Substitutions in a minibinder against UDP-glucose 4-epimerase

The target is a UDP-glucose 4-epimerase from the Microgenomates group, possibly just one domain of it. Its site combines β-strands with neighbouring helices and loops, and the 65-residue binder meets it mainly through a strand and its second helix.

Target: MKILITGGAGYIGAITAKELGKAGHTVTVFDHFVSHTPAKLGSTPYIKGDLLNPADLVSALQSVHPDIVMHFAAYIQMGESVQNPAKYFANNVEGSRNLFDAMVKTGCHKLVFASSAGVYGNPVHSPIPEDELKSPENPYGQTKLDTENMLKEYDTKYSLKSISIRFFNAAGAHSRLYSRARSLPCLHTRC

Starting binder: MSEEEKIIKEAKETKEIVKKIQNEIGGPMELSFYISNDDDKKDLLEFLKFFKEFLQILLKILKKQ

Predicted complex (target, then binder):
């Protein structure tokens, strides 16, 4: 498959790009390279661009014509999001909207989204049921909830299909990925 | 096997990989995926197979550390 990875210069993105390339996929990275250099990408092709520039996204999608977009690009520092919420909403929400609009415009309709367990905030129940109330405790979590809600709208209106992964990276220091299965109950029929 | 039955099978296999990832990180991970009757079931099946492959990569990354 042809794969475009936003935020592909990050740790997960760069390794994912490398492993998908080894598996025979054609992978291209889209990154602004502010926090990372392209050196981590090895021979993986990349396009320098910014989520906040819709023309960058349209141009990249037209050049690559991906079968799937993996959307990893986001600011992820929960403490910084409290101190500078406008930065987080601009990049993580409006940047995502620009990507989804460009995907619809160019005919790419499959997205993997890196979300967060921060959408739950303080869960009312333990263990967390599949219908748990979503109440983010910080702007970072709110940007992920807003983006998930936007993806539901884009599915209904434009048939943009997505799989969202909610990572439970609460400990920060030694946690790499946290996960909880929400398998078949997350599958809905619109009949 | 119908396309819907194939999708259910892929979803079950994906669940097993998620359990392995949860064991590796010592915490939960959740997925959200949406299917409508209007969707091309063959196209969705290919998407789910790709996503399963990606989760296998995540599991591999976690086991190296």
């Amino acid at each position: 498959m042809k794969i475009l990875i936003t935020g592909g210069a990050g740790y997960i993105g760069a390794i994912t790009a490398k492993e998908l390339g080894k598996a025979g996929h054609t992978v291209t990275v889209f990154d602004h390279f502010v926090s990372h250099t392209p050196a981590k990408l090895g021979s993986t092709p990349y396009i320098k661009g910014d989520l906040l520039n819709p023309a960058d996204l349209v141009s990249a999608l037209q050049s690559v014509h991906p079968d799937i977009v993996m959307h990893f690009a986001a600011y992820i520092q929960m403490g910084e999001s409290v101190q500078n919420p406008a930065k987080y909403f601009a990049n993580n929400v409006e940047g995502s909207r620009n990507l989804f609009d460009a995907m619809v415009k160019t005919g790419c309709h499959k997205l993997v989204f890196a979300s967060s367990a921060g959408v739950y905030g303080n869960p009312v129940h333990s263990p967390i049921p599949e219908d748990e109330l979503k109440s983010p405790e910080n702007p970072y979590g709110q940007t992920k909830l807003d983006t998930e809600n936007m993806l539901k709208e884009y599915d209904t209106k434009y048939s943009l299909k997505s799989i969202s992964i909610r990572f439970f990276n609460a400990a920060g220091a030694h946690s790499r990925l946290y996960s909880r299965a929400r398998s078949l109950p997350c599958l809905h029929t619109r009949c | 096997m119908s396309e819907e039955e194939k999708i259910i099978k892929e979803a079950k296999e994906t669940k097993e990989i998620v359990k392995k990832i949860q064991n590796e990180i010592g915490g939960p991970m959740e997925l959200s995926f949406y299917i409508s009757n209007d969707d091309d079931k063959k196209d969705l099946l290919e998407f789910l197979k790709f996503f399963k492959e990606f989760l296998q990569i995540l599991l591999k990354i976690l086991k190296k550390q």

Every structure and binding verdict here comes from computation, not experiment. Each mutant is made from and compared with the reference, the best design up to that point. Substituted residues are the binder's, and the partners they touch are the target's.

1. Strand residue Glu30 hydrogen-bonds to Tyr120 and forms a salt bridge with Arg166, while Phe50, in the second helix, nestles among Met1, Ile3, Leu20, His25, Ile68 and Met70. Does E30D+F50E leave predicted affinity intact? Prediction: No, it drops sharply. No reliable complex emerges. Burying a charge in the greasy Phe50 pocket is a likely cause, though the substitutions are not separated.

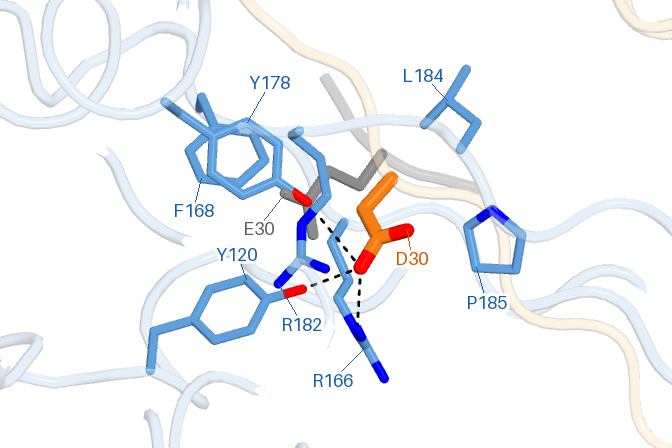
E30D near Tyr120 and Arg166, with the old side chain gray, the new one orange and target residues blue. Dashes in these pictures mark polar contacts in a single prediction; only those that persist from model to model count as bonds in the text.

2. Strand residue Tyr34 makes a backbone hydrogen bond to Lys161. How does Y34W change expected affinity? Prediction: It probably stays about the same. Trp34 touches Lys152 and pairs with the Ser164 backbone, but the repositioned binder loses contacts at Phe168 and Ile165, perhaps cancelling any gain.

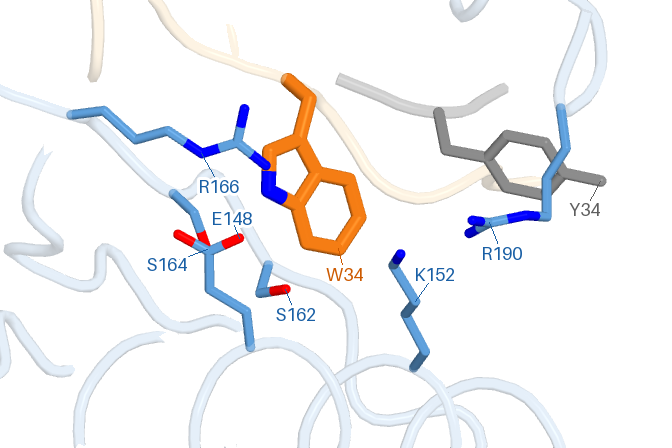
Y34W near Lys152 and Ser164, with the old binder overlaid on the new pose.

3. Ile25, in the first helix, has no steady partner, and Lys60, in the second, pairs with Glu19. Is modelled binding lower or higher after I25L+K60R? Prediction: Neither; essentially the same. Leu25 only grazes Ser175, Arg176 and Leu177, and Arg60 keeps the salt bridge, as befits conservative substitutions.

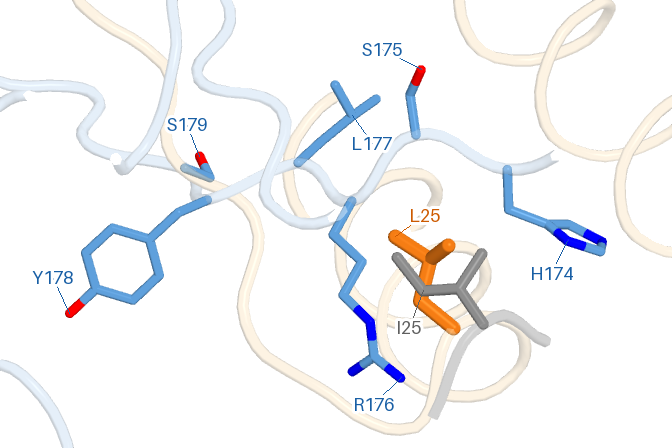
I25L near Ser175, Arg176 and Leu177.

4. Glu30 engages Tyr120 and Arg166, and Leu62, near the second helix's end, rests against Leu177. Is E30D+L62W favourable for predicted binding? Prediction: No, unfavourable. The shorter Asp30 keeps Arg166 but loses Tyr120, and Trp62 meets Phe167 as the binder moves. Either substitution could be responsible.

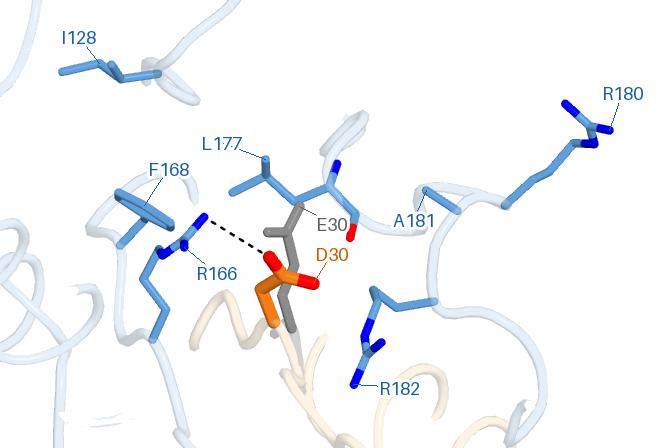
E30D near Arg166 and Phe168.

5. Glu30 pairs with Arg166 through both charge and backbone. Does E30N strengthen or weaken the modelled complex? Prediction: It does neither. Asn30 gives up the salt bridge but keeps the hydrogen bonds to Tyr120 and the Arg166 backbone, suggesting that the charge is dispensable.

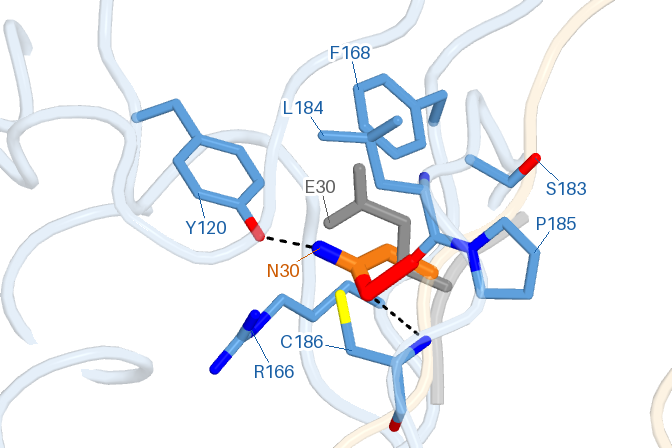
E30N near Tyr120 and Arg166.

6. In the second helix, Leu48 brushes Ile163 and Phe50 fills its hydrophobic pocket. Does L48A+F50L preserve predicted affinity? Prediction: No, it falls steeply. Leu50 no longer reaches Leu20, His25 or Met70, and the binder's Met29 and Leu31 leave Ile165. An underfilled pocket is plausible, although Ala48 may also loosen the binder's core.

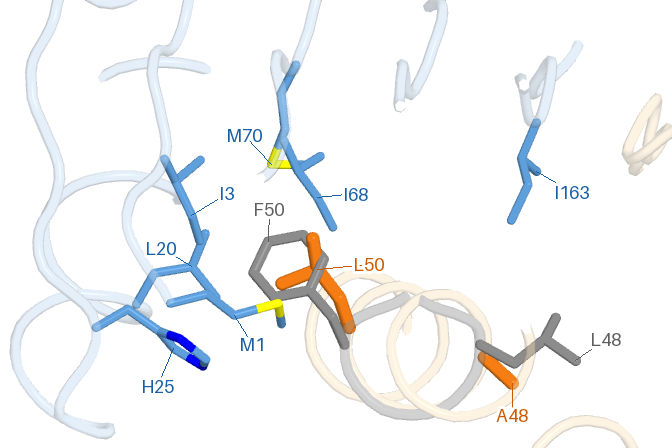
F50L+L48A with Ile3, Leu20, Met70 and Ile163.

7. Also in that helix, Phe47 lies among Ile68, Lys110 to Val112 and Lys161 to Ile163, while Glu53 hydrogen-bonds to His25. How does F47Y+E53D change expected affinity? Prediction: It probably lowers it greatly. Tyr47 hydrogen-bonds to the Leu111 and Ile163 backbones but loses packing, including against Val112, and Asp53 scarcely reaches His25. A hydroxyl may suit this snug pocket poorly, but the lost His25 bond could matter too.

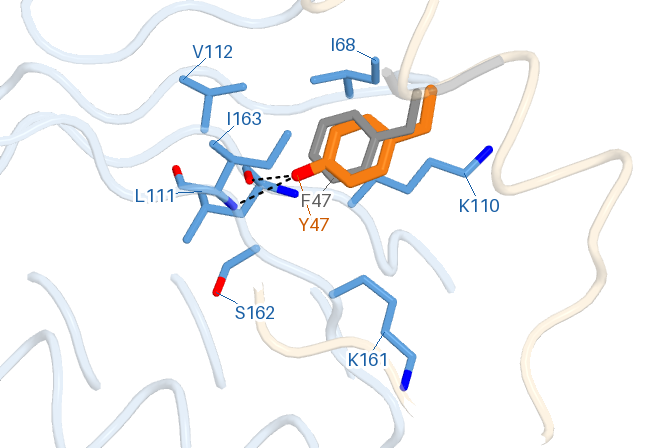
F47Y near Leu111, Val112 and Ile163.

8. Pro28, in the loop before the binder's strand, leans against Phe168. Is modelled binding lower or higher after P28K? Prediction: Higher, and this mutant becomes the reference. Lys28 keeps that contact and adds a backbone hydrogen bond to Phe168, while the binder's Ile25 reaches Phe167. Proline lacks an amide hydrogen and restricts the backbone, so its removal may matter more than the new charge.

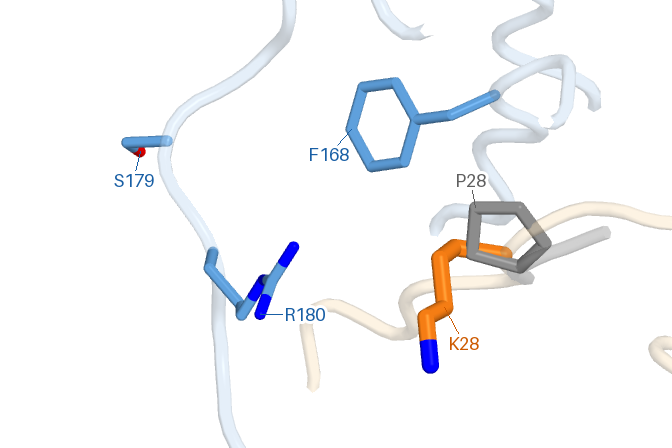
P28K beside Phe168.

9. Loop residue Met29 touches Ile165 and Phe167, and Glu46, in the second helix, grazes Met1. Is M29Q+E46Y favourable for predicted binding? Prediction: Neutral. Tyr46 settles against Met1, while Gln29 leaves its hydrophobic partners. The binder's backbone bonds to Arg166 and Phe168 disappear, perhaps offset by new Glu30 contacts with Pro127 and Ile128.

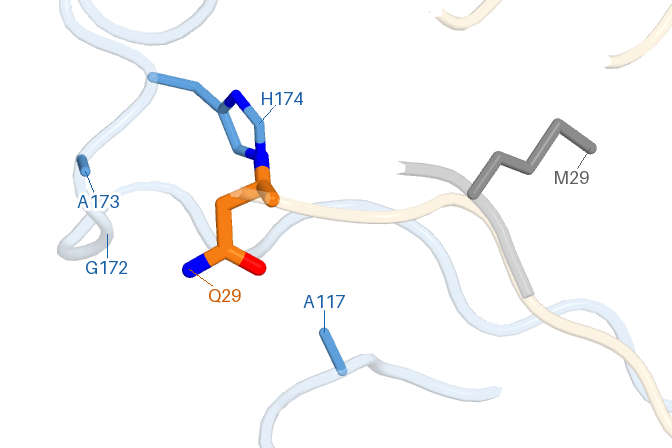
M29Q near Gly172 and His174, with the old binder overlaid on the new pose.

10. Glu53 bonds to His25, and its helix neighbour Phe54 sits among Thr16, Met70, Phe72 and Ile165. Does E53V+F54W strengthen or weaken the modelled complex? Prediction: It weakens it. Trp54 keeps those partners and hydrogen-bonds to Thr16, but Val53 cannot bond to His25. That loss, valine's poor helix propensity or the bulkier ring could explain the decline.

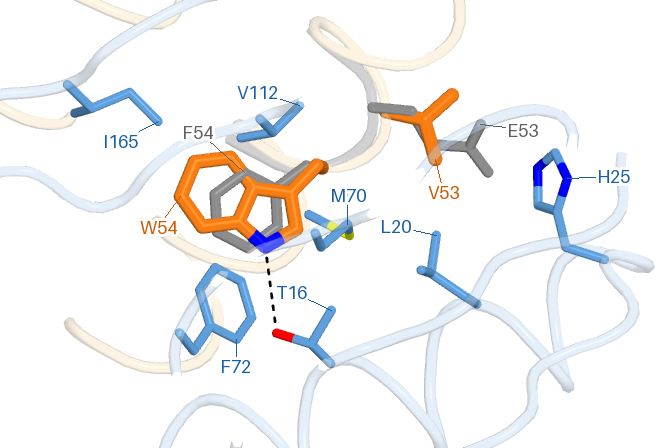
F54W+E53V with Thr16, His25, Met70 and Phe72.

11. Strand residue Ser32 pairs with the Ser164 backbone, and Ser36, in the following loop, has no steady partner. Does S32I+S36K leave predicted affinity as it is? Prediction: No, it increases, and this mutant becomes the reference. Ile32 keeps the pairing and lies against Glu148 and Arg166, while Lys36 contacts Asp155 and bonds to it through its backbone. The binder's Tyr34 now pairs with Ser162, although its bond to Lys161 and the Asp39 salt bridge there are lost. Strand-favouring isoleucine and a positive charge near Asp155 could both help; neither is tested alone.

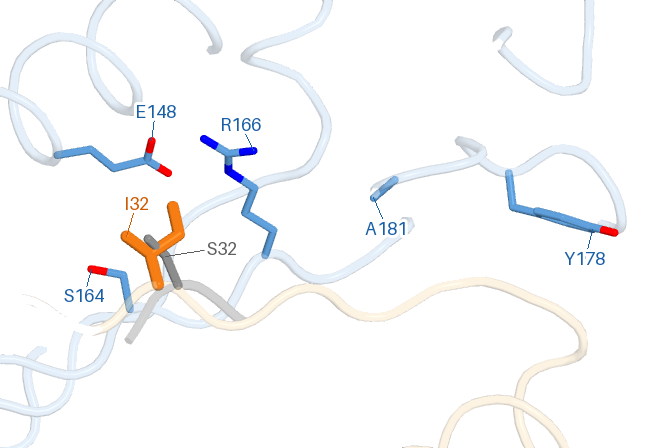
S32I near Glu148, Ser164 and Arg166.

12. Met29 touches Ile165, and Tyr34 now lies against Leu151, Lys152 and Asp155. How does M29I+Y34N change expected affinity? Prediction: It probably leaves it unchanged. Ile29 adds Phe167, while Asn34 loses Leu151 but keeps the Ser162 pairing and adds another hydrogen bond there. These look like even trades.

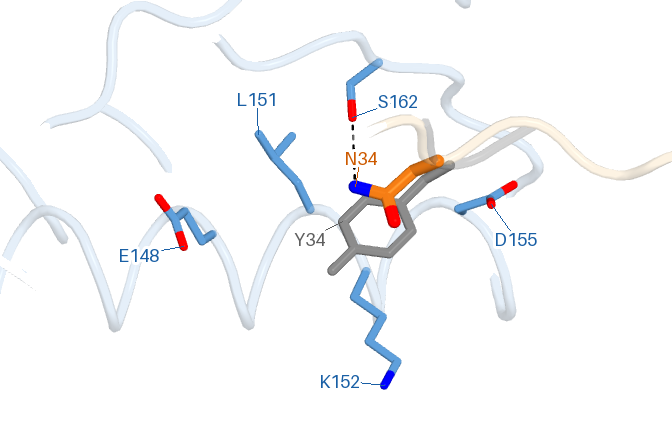
Y34N near Leu151, Asp155 and Ser162.

13. Ile7, in the first helix, makes no steady contact with the target. Is modelled binding lower or higher after I7E? Prediction: Lower. Glu7 finds no partner either, and the distant salt bridge from the binder's Lys60 to Glu19 disappears. The contacts offer little explanation; a charge here may disturb the binder's own fold.

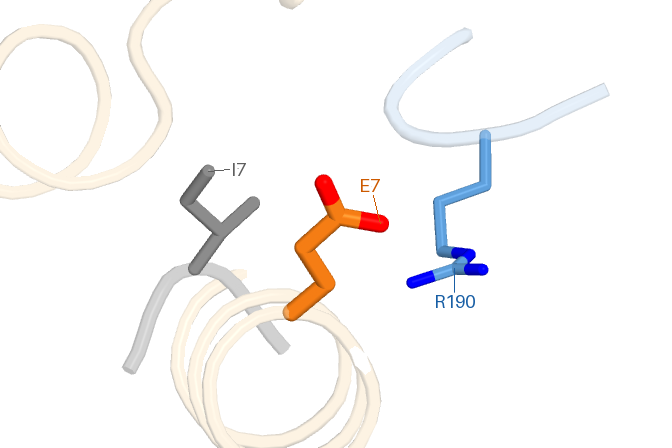
I7E with Arg190, the old binder overlaid on the new pose.

14. Tyr34 lies against the target helix bearing Asp155, whereas loop residue Asp39 now lacks a steady partner. Is Y34N+D39Q favourable for predicted binding? Prediction: Neither favourable nor harmful. Asn34 again bonds to Ser162 and Gln39 stays unengaged, so the charge at 39 seems unnecessary in this reference.

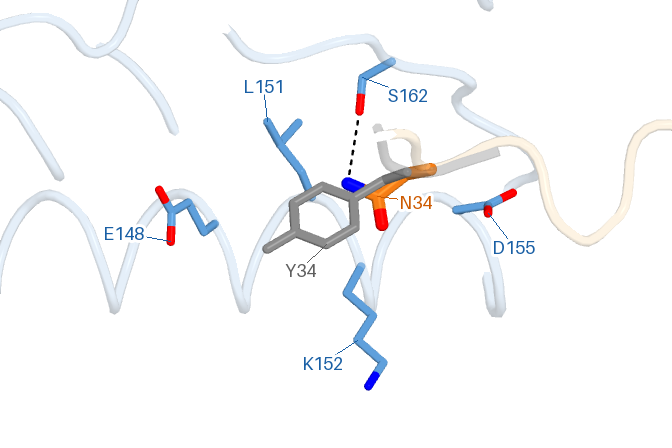
Y34N near Lys152, Asp155 and Ser162.

15. Tyr34 contributes both ring packing and backbone pairing with Ser162. Does Y34N alone strengthen or weaken the modelled complex? Prediction: Neither. Asn34 loses Leu151 and Lys152 but retains Asp155 and bonds further to Ser162. Since tryptophan is also tolerated in an earlier reference, side-chain identity seems secondary here.

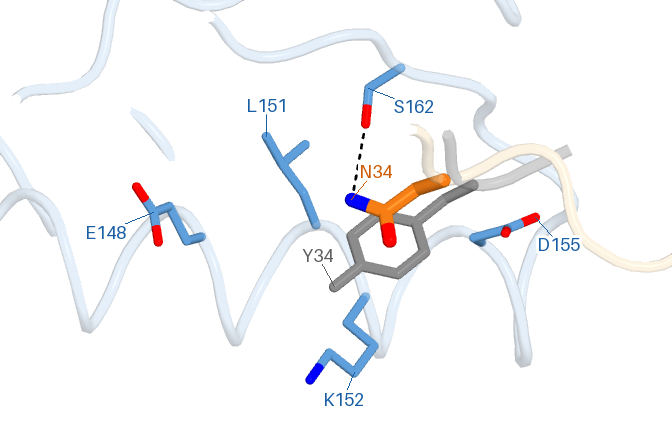
Y34N with Leu151, Lys152, Asp155 and Ser162.

16. Glu30 holds Tyr120 and Arg166, and Phe51, in the second helix, covers Val112, Ile163 and Ile165. Does E30D+F51Y leave predicted affinity intact? Prediction: No, it drops sharply. Tyr51 keeps the same partners but brings a hydroxyl into hydrophobic surroundings. Asp30 retains Tyr120 yet loses the Arg166 salt bridge and approaches the like-charged Glu130. Burial of the hydroxyl, repulsion or both may be at work.

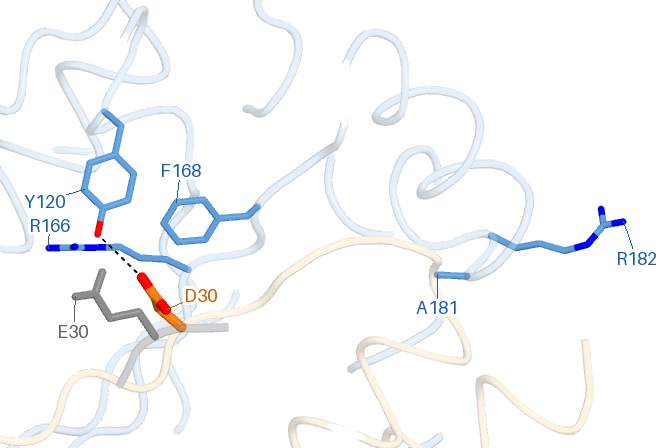
E30D near Tyr120, Arg166 and Phe168.

17. Leu62, near the second helix's end, has no steady partner in this reference. How does L62A change expected affinity? Prediction: Probably very little. Ala62 also stays clear of the target, and this helix-friendly residue appears to be enough.

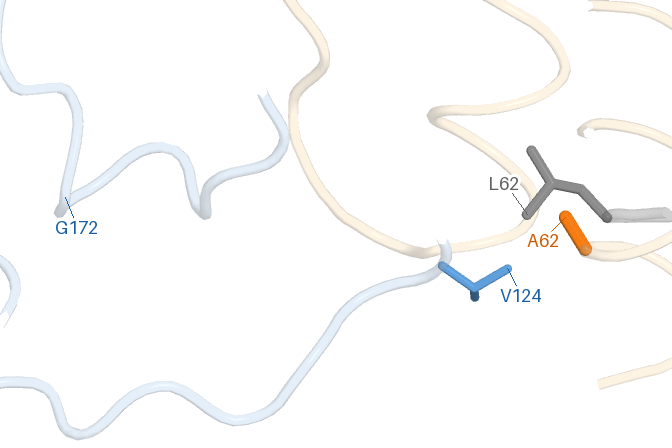
L62A with Val124 and Gly172.

18. Loop residue Met29 rests against Ile165. Is modelled binding lower or higher after M29I alone? Prediction: Essentially the same. Ile29 adds Phe167, but the binder's Phe51 and Phe54 lose Ile165, suggesting that packing is merely redistributed.

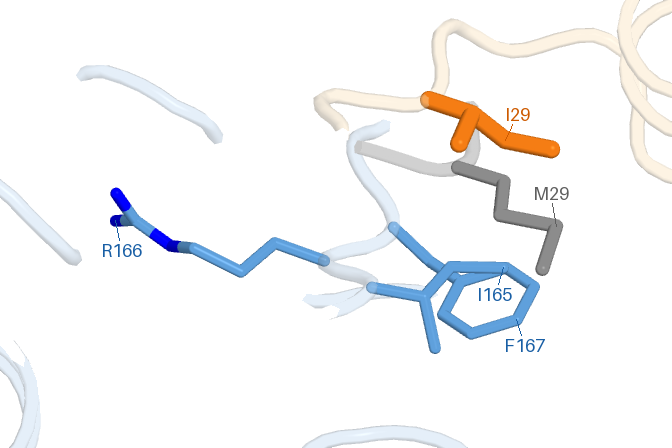
M29I near Ile165 and Phe167.

The best design is the mutant from paragraph 11, carrying P28K+S32I+S36K. It is predicted to bind far better than the starting binder, with a confidently modelled interface.

Final binder: MSEEEKIIKEAKETKEIVKKIQNEIGGKMELIFYIKNDDDKKDLLEFLKFFKEFLQILLKILKKQ

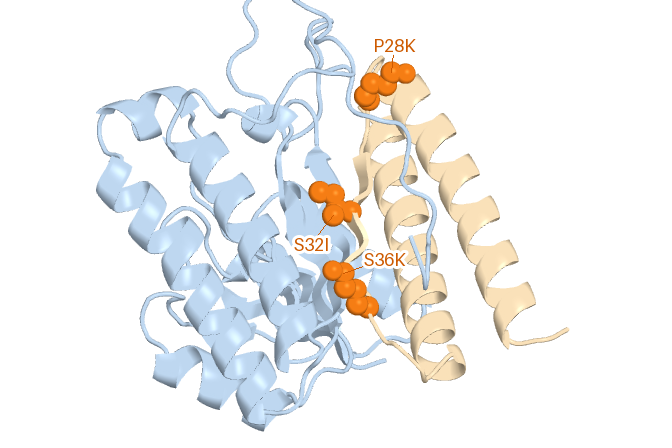
The final complex, with the target pale blue, the binder pale orange and side chains that differ from the start as orange spheres.

The predictions favour a binder whose strand pairs with the target's Ser162, Ser164 and Arg166. Binder position 30 suits a hydrogen-bonding side chain, Glu or Asn, facing Tyr120. Lys is preferred over Pro at 28, though its Phe168 bond is not a steady feature of the final model. Ile32 near Glu148 and Arg166 and Lys36 near Asp155 are favoured together, while positions 29, 34 and 62 allow some variety.

On the second helix, the predictions favour keeping phenylalanine at 47, 50, 51 and 54, over the hydrophobic surface that includes the target's Ile3, Ile68, Met70, Val112, Ile163 and Ile165. Around that core, binder Asp43 meets Lys110, Glu53 meets His25, and a positive residue at 60 meets Glu19. Every mutant that alters one of these phenylalanines, replaces Glu53 or carries Asp30 is predicted to bind worse, though always with another substitution present. Those changes are best avoided, as is glutamate in place of the binder's Ile7, even though that position lies off the interface.